# Mutations in a nanobody directed at Csx16

Target, the CRISPR-associated protein Csx16 from Gammaproteobacteria: MTTLFVSRHPGALDWAAGEGLAVDAVIAHLDPQTIQPGDVVIGTLPIHLAARVCERGGRYLHLSLELPPDWRGRELSAADLRRFGARLEEYRVIPIAADPLRPD

Starting nanobody (VHH), numbered sequentially along the chain: QVQLQESGGGLVQAGGSLRLSCAASGSNFSILLMGWYRQAPGKQRELVAAITNNGLPLYANSVKGRFTISRDNAANTVYLQMNSLKPEDTAVYYCNVFVLREGDDLEDYWGQGTQVTVSS

Here is the predicted structure of the unmutated complex.
Amino acid sequence: MTTLFVSRHPGALDWAAGEGLAVDAVIAHLDPQTIQPGDVVIGTLPIHLAARVCERGGRYLHLSLELPPDWRGRELSAADLRRFGARLEEYRVIPIAADPLRPD
Amino acid sequence: QVQLQESGGGLVQAGGSLRLSCAASGSNFSILLMGWYRQAPGKQRELVAAITNNGLPLYANSVKGRFTISRDNAANTVYLQMNSLKPEDTAVYYCNVFVLREGDDLEDYWGQGTQVTVSS
Repeated sequence: MTTLFVSRHPGALDWAAGEGLAVDAVIAHLDPQTIQPGDVVIGTLPIHLAARVCERGGRYLHLSLELPPDWRGRELSAADLRRFGARLEEYRVIPIAADPLRPD
Repeated sequence: QVQLQESGGGLVQAGGSLRLSCAASGSNFSILLMGWYRQAPGKQRELVAAITNNGLPLYANSVKGRFTISRDNAANTVYLQMNSLKPEDTAVYYCNVFVLREGDDLEDYWGQGTQVTVSS
């Protein structure tokens, strides 16, 4: 089991450090092909990448927060993340259908 | 380009101490995270410690309380103070930096590695 923290954001890195998270690597970009069954991925992945992590037998822990609209796009500090309820929530993400709006 | 200069490895008896240092140089970059990974023979490379540009450290559970990471931002240098060394700490230690380049490109760079050997 390898725990990967996936982030490009200084505030998220500071948050992880302040929370005392134990991780086996910090990476900027996830290649889902590298995930092995039992690996844990922490981050704010796009939904389709989270789905690929789960497809390969990995676990996805989303860094969730309640961001007010006027804070969108702003660089968030670790303090901002705590202020807005930053937490890890586990999701199992499964795609349902390919091209569901495409006529057959 | 980012260049990394590592120093401080060597042979030490169990219970002893070593200090590793790694200086980053180059142009057109901001360092986001600096740290150390290690790789023992037959094992995967694993994080030992990292420190954010705001000075907040991350440690592997196996070294917490024994190792201390620090950085000098003006010199772009990270230090790893390794105390109470155990034979299990024997590995090649690699400096690692995450840099943010112009255009929001994020790259990581690795040192050449320095051997740390802890004898019983």

All structures and binding effects described here were computed with a model, not measured.

1. P57→M, in CDR2, sharply decreased predicted affinity. The proline had only grazed target A17, yet the mutant could not be placed reliably on the target. So slight a contact hardly explains the loss; proline's rigidity may have helped shape the loop.

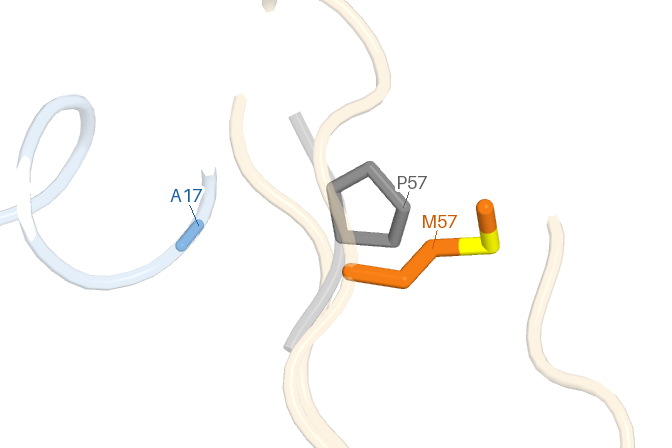
P57→M near target A17, with the old side chain gray, the new one orange and target residues blue. Each close-up shows one of several predicted models, with close polar atoms joined by dashes; the discussion ignores those that don't recur across predictions.

2. With N54→D, also in CDR2, predicted affinity fell steeply. The asparagine had hydrogen-bonded to and rested against D14 on a target helix, whereas the mutant had no dependable binding geometry. Replacing a hydrogen-bond donor with a carboxylate probably set two negative charges against each other.

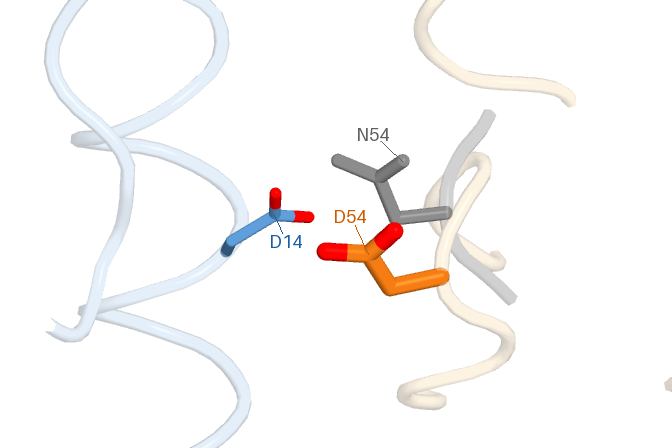
N54→D beside target D14.

3. D104→N, in CDR3, left predicted affinity essentially unchanged. Both residues made a backbone hydrogen bond with R8 in a target loop, suggesting that this contact did not need a charged side chain. The starting design remained the incumbent.

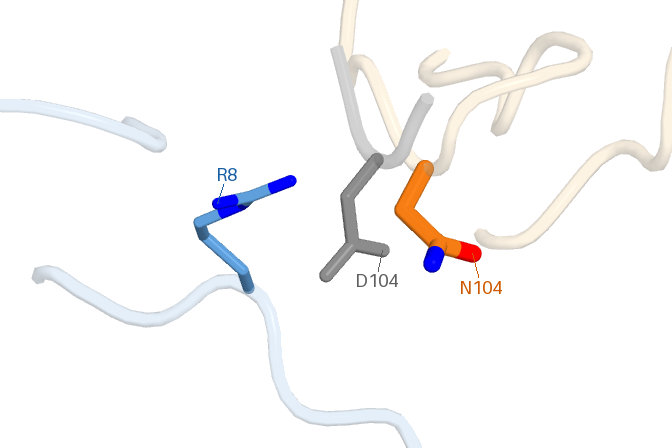
D104→N beside target R8.

4. N54→Y caused a large decrease in predicted affinity. Where asparagine had bonded to target D14, tyrosine yielded no credible complex. Its long aromatic side chain may have been too bulky for the site.

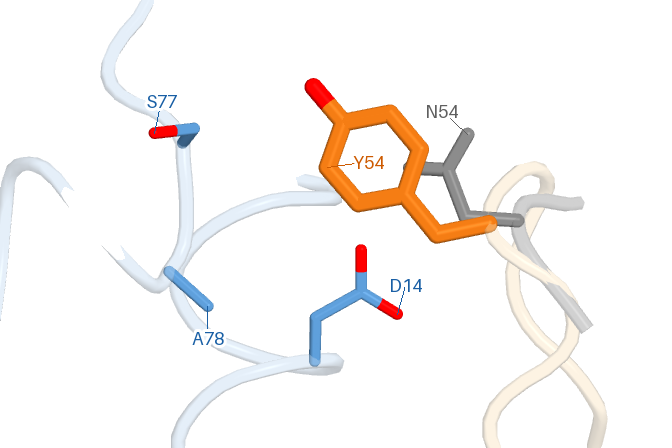
N54→Y with target D14, S77 and A78.

5. Predicted affinity held steady with N54→T. Threonine preserved both the hydrogen bond and the packing with target D14, as a small, neutral donor might, although binder L32 lost contact with target L13. The mutation was not kept.

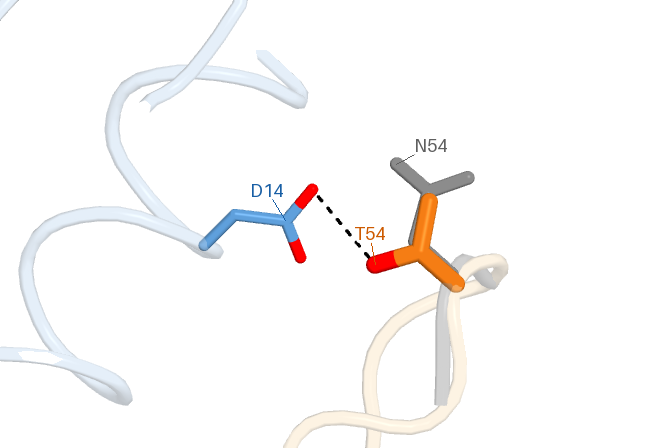
N54→T beside target D14.

6. N54→H made no appreciable difference to predicted affinity. Histidine also bonded to and lay against target D14, and binder L32 again parted from target L13. Position 54 thus appeared to accept donors of modest size, with none displacing the incumbent's asparagine.

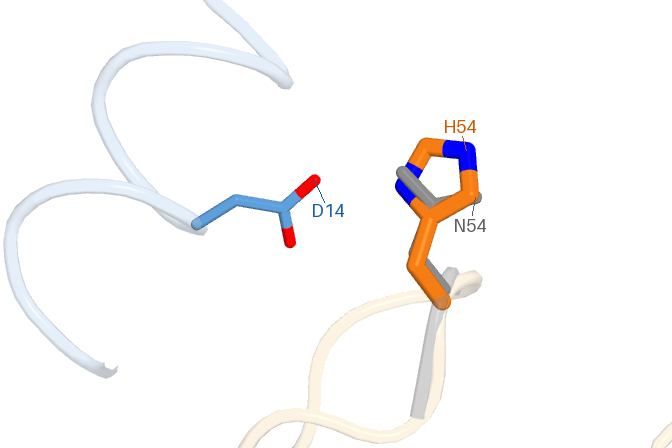
N54→H beside target D14.

7. For F98→L, in CDR3, predicted affinity stayed about level. Phenylalanine had covered V26 and I27 on a target strand, while the smaller leucine made no consistent target contact. The ring's packing seemed dispensable when another hydrophobic residue took its place, but the incumbent kept F98.

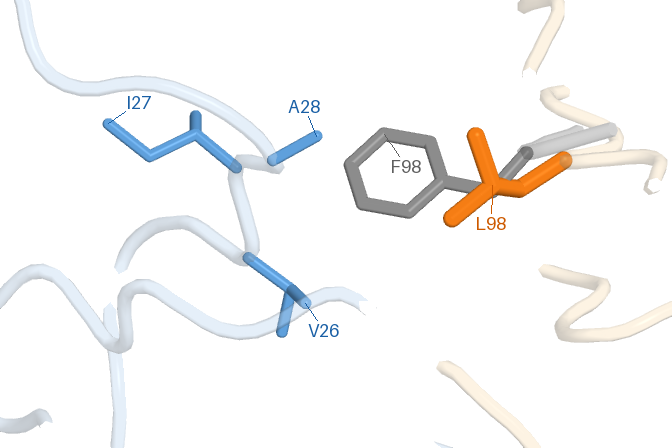
F98→L with target V26, I27 and A28.

8. L58→Y, in CDR2, greatly reduced predicted affinity. Leucine had sat against A16 and A17 on the target helix, and the mutant found no convincing placement. This nonpolar patch may have had no room for the added bulk, or no partner for the hydroxyl.

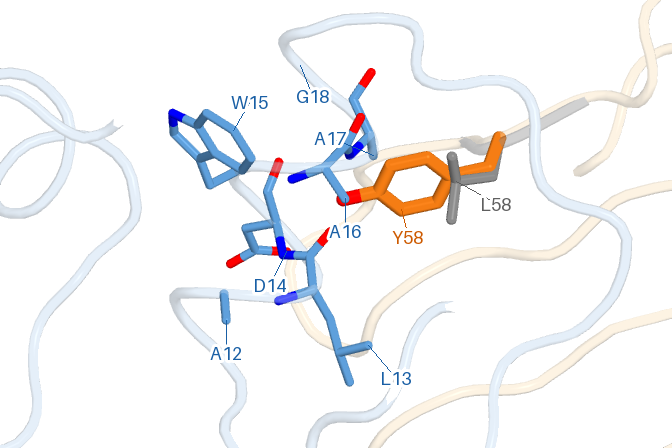
L58→Y, overlaid on the earlier design's pose, with target residues A12 through G18.

9. D104→A had little effect on predicted affinity. The backbone hydrogen bond with target R8 disappeared, and alanine formed no lasting contact in its place. Together with D104→N, this suggested that position 104 contributed little, and the incumbent stood.

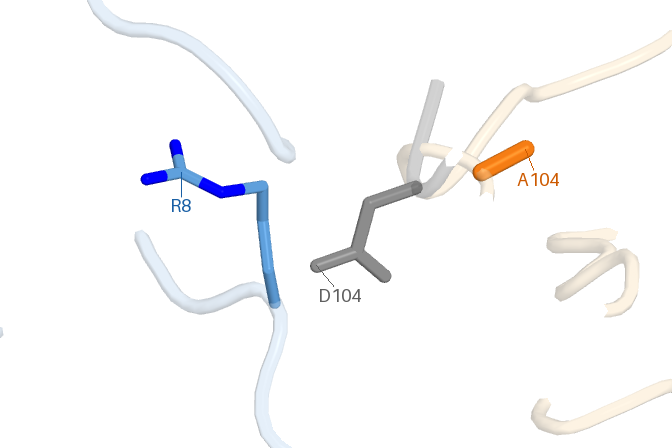
D104→A near target R8.

10. A large drop in predicted affinity followed F98→D. The packing on target V26 and I27 was gone, along with any well-defined complex. Since leucine had been tolerated without those contacts, the likelier problem was a charge in hydrophobic surroundings.

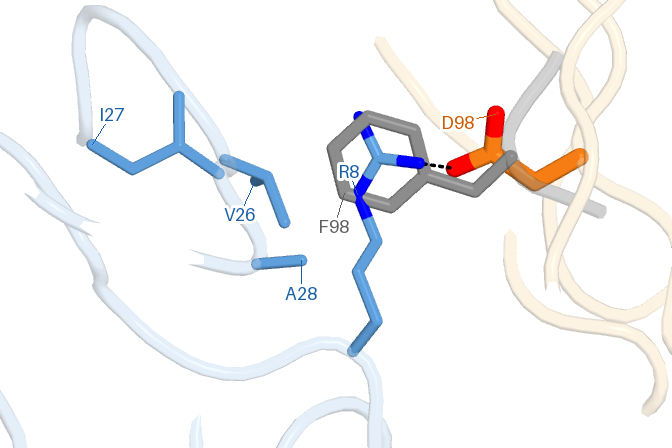
F98→D with target R8, V26, I27 and A28.

11. T52→L, in CDR2, decreased predicted affinity severely. Threonine had nestled against target L13 and D14 and hydrogen-bonded to D14; with leucine, the binding mode became uncertain. Leucine is larger and has no hydroxyl, and either difference could have been responsible.

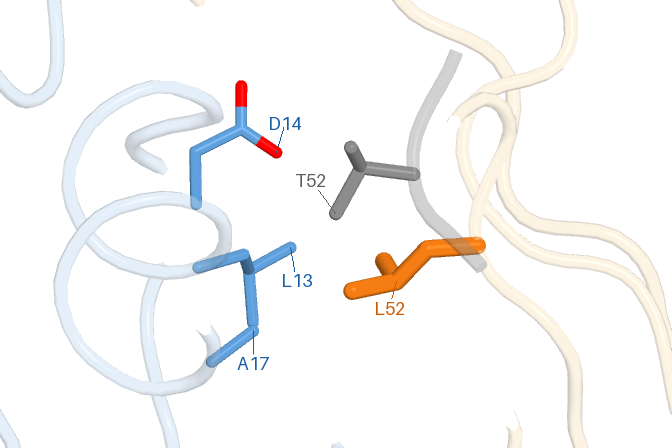
T52→L with target L13, D14 and A17.

12. N53→E, in CDR2, increased predicted affinity, and this mutant became the incumbent. Neither asparagine nor glutamate touched the target consistently, so the contacts did not explain the gain. An indirect effect on the loop was possible.

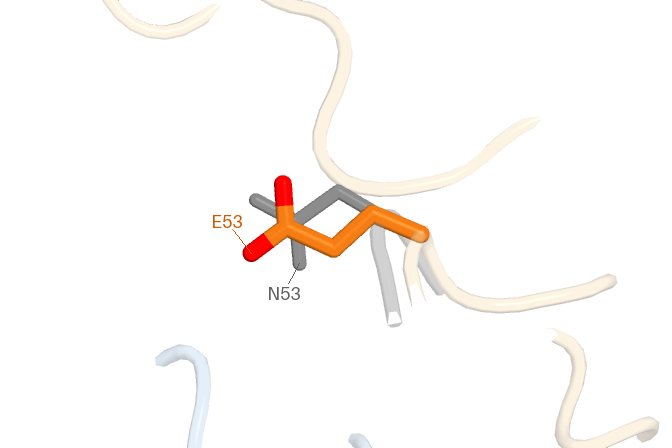
N53→E, with no target residue close enough to be drawn.

13. Adding L58→F raised predicted affinity, making N53→E/L58→F the incumbent. Phenylalanine kept leucine's contacts with target A16 and A17 and also reached V26, spanning helix and strand. Elsewhere, binder E46 no longer lay near the like-charged target D24, while binder K64 lost a hydrogen bond to the backbone of target G20. Because a ring fitted here, tyrosine's hydroxyl became the likelier cause of the L58→Y loss, though that mutant had lacked N53→E.

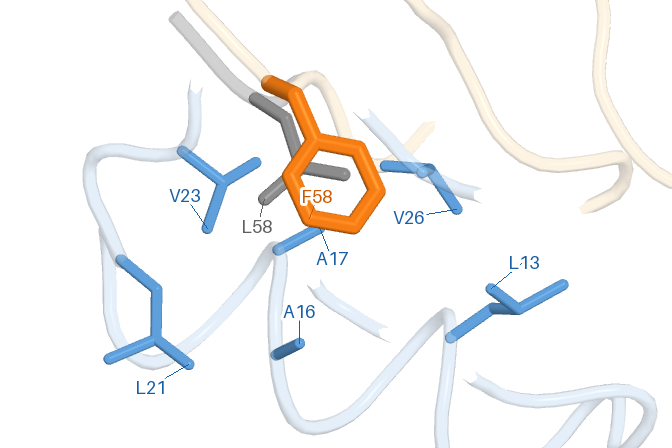
L58→F with target L13, A16, A17, L21, V23 and V26.

14. Predicted affinity increased with L106→V, in CDR3, and the mutation joined the incumbent. Leucine had lain against target R8 and A28. Valine kept the R8 contact, gave up A28 and gained a backbone hydrogen bond with target H29, while binder D105 formed a salt bridge with R8. The shorter side chain plausibly let CDR3 settle into these polar interactions.

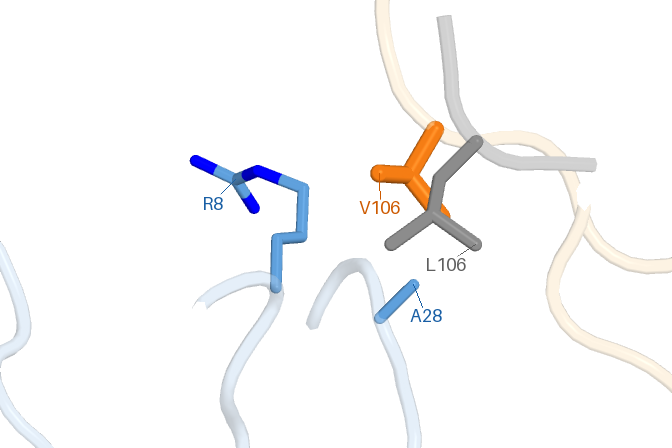
L106→V with target R8 and A28.

15. V106→F cut predicted affinity substantially. Phenylalanine still touched target R8, but the H29 hydrogen bond, the salt bridge from binder D105 and the packing of binder F98 on target V26 and I27 all vanished. Binder L47 gained contact with target V23, and binder E46 again approached the like-charged target D24. The bulky ring probably displaced CDR3, so valine stayed.

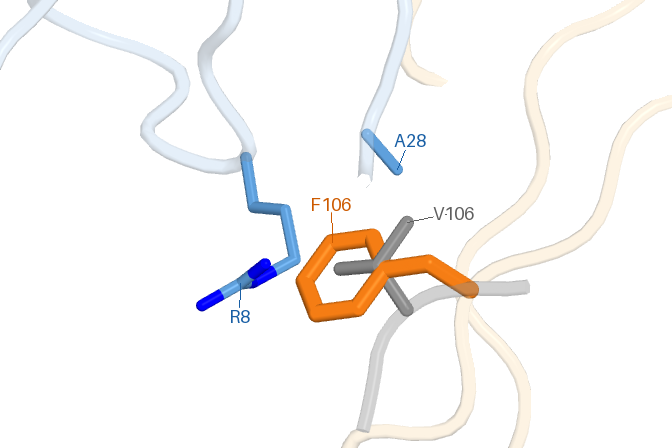
V106→F with target R8 and A28.

16. L56→Y, in CDR2, was roughly neutral for predicted affinity. Tyrosine leaned on target D14 as leucine had, suggesting room for a larger uncharged side chain but no benefit from it. The incumbent retained L56.

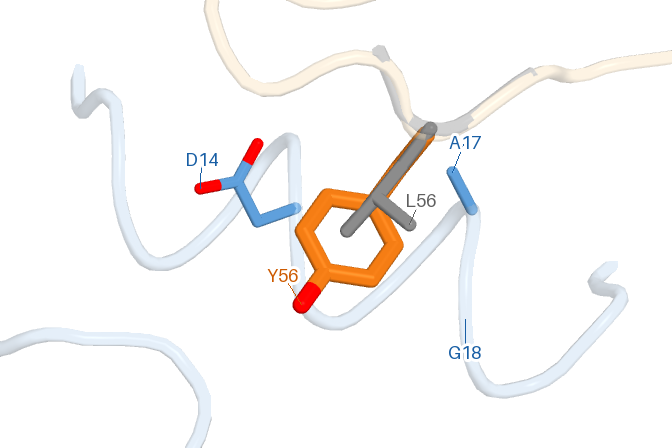
L56→Y with target D14, A17 and G18.

17. With L56→D, predicted affinity decreased greatly. Packing on target D14 gave way to a close approach of like charges, and binder D105 lost its salt bridge with target R8. As at position 54, repulsion from D14 was the probable cause.

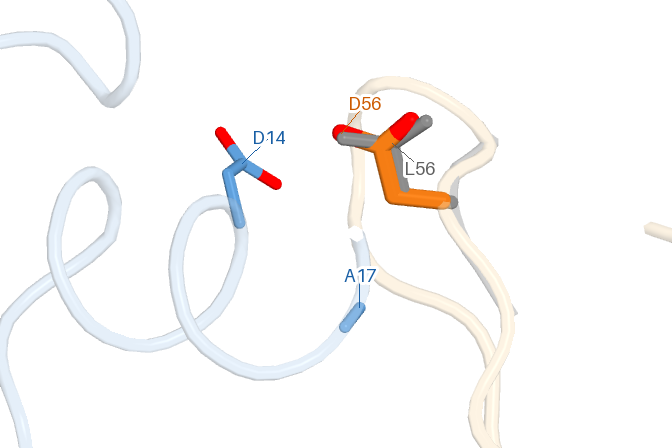
L56→D with target D14 and A17.

18. F58→K brought a steep decline in predicted affinity. Phenylalanine had covered target A16, A17 and V26, whereas the lysine mutant had no trustworthy pose. Like tyrosine, lysine has a polar tip, which this hydrophobic patch was probably unable to satisfy.

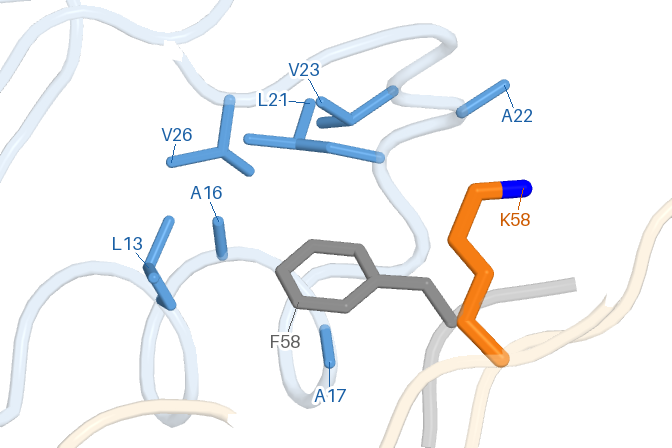
F58→K with target L13, A16, A17, L21, A22, V23 and V26.

19. L33→G, in CDR1, lowered predicted affinity by a wide margin. Leucine had rested on target V26, and without it the model settled on no clear complex. Glycine likely left a gap in the hydrophobic contact and may also have loosened the backbone.

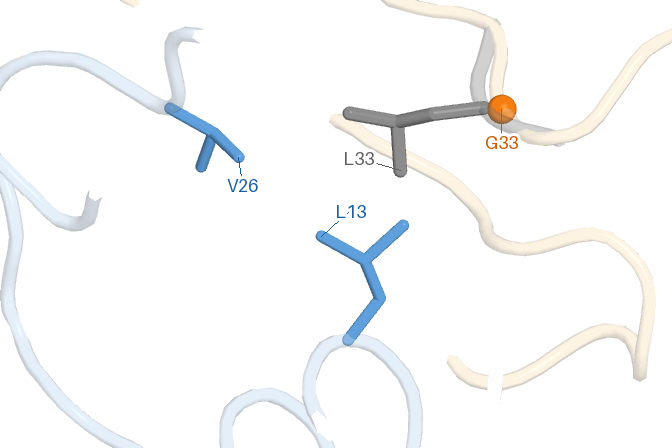
L33→G, overlaid on the earlier design's pose, with target L13 and V26.

The best design was the last incumbent, N53→E/L58→F/L106→V. Its predicted affinity was far higher than that of the starting nanobody, and its interface was modelled with confidence.

Final nanobody: QVQLQESGGGLVQAGGSLRLSCAASGSNFSILLMGWYRQAPGKQRELVAAITENGLPFYANSVKGRFTISRDNAANTVYLQMNSLKPEDTAVYYCNVFVLREGDDVEDYWGQGTQVTVSS

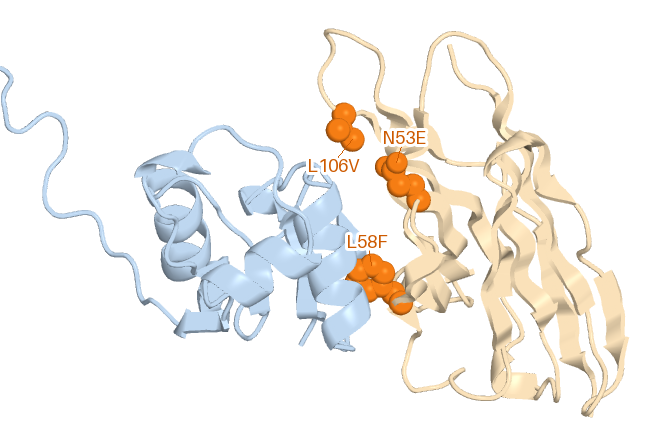
The whole final complex, with the target pale blue, the binder pale orange and the side chains that differ from the start as orange spheres.

The predictions favored hydrophobic cover over the target's helix and neighboring strand. Binder position 58 did best with phenylalanine, reaching target A16, A17 and V26, and poorly with polar-tipped tyrosine or lysine. Binder L33 on target V26 could not be pared back to glycine, and position 98 accepted phenylalanine or leucine but not aspartate. In the final model, framework residues Y37 and L47 also hydrogen-bonded to the backbone of target V26 and D24, respectively, though neither was mutated.

Around target D14, the predictions favored uncharged partners: threonine at binder position 52, a modest-sized donor such as asparagine, threonine or histidine at 54, and leucine or tyrosine at 56. They disfavored aspartate at 54 or 56, tyrosine at 54 and leucine at 52. Proline at 57 and glutamate at 53 were preferred for reasons the contacts did not reveal.

At target R8 and H29, the predictions favored a compact valine at binder position 106, accompanied by a backbone hydrogen bond to H29 and a salt bridge from binder D105 to R8, while position 104 was permissive. The main things to avoid were bulk at 106, negative charge facing D14, and polar or charged groups on the target's hydrophobic patch.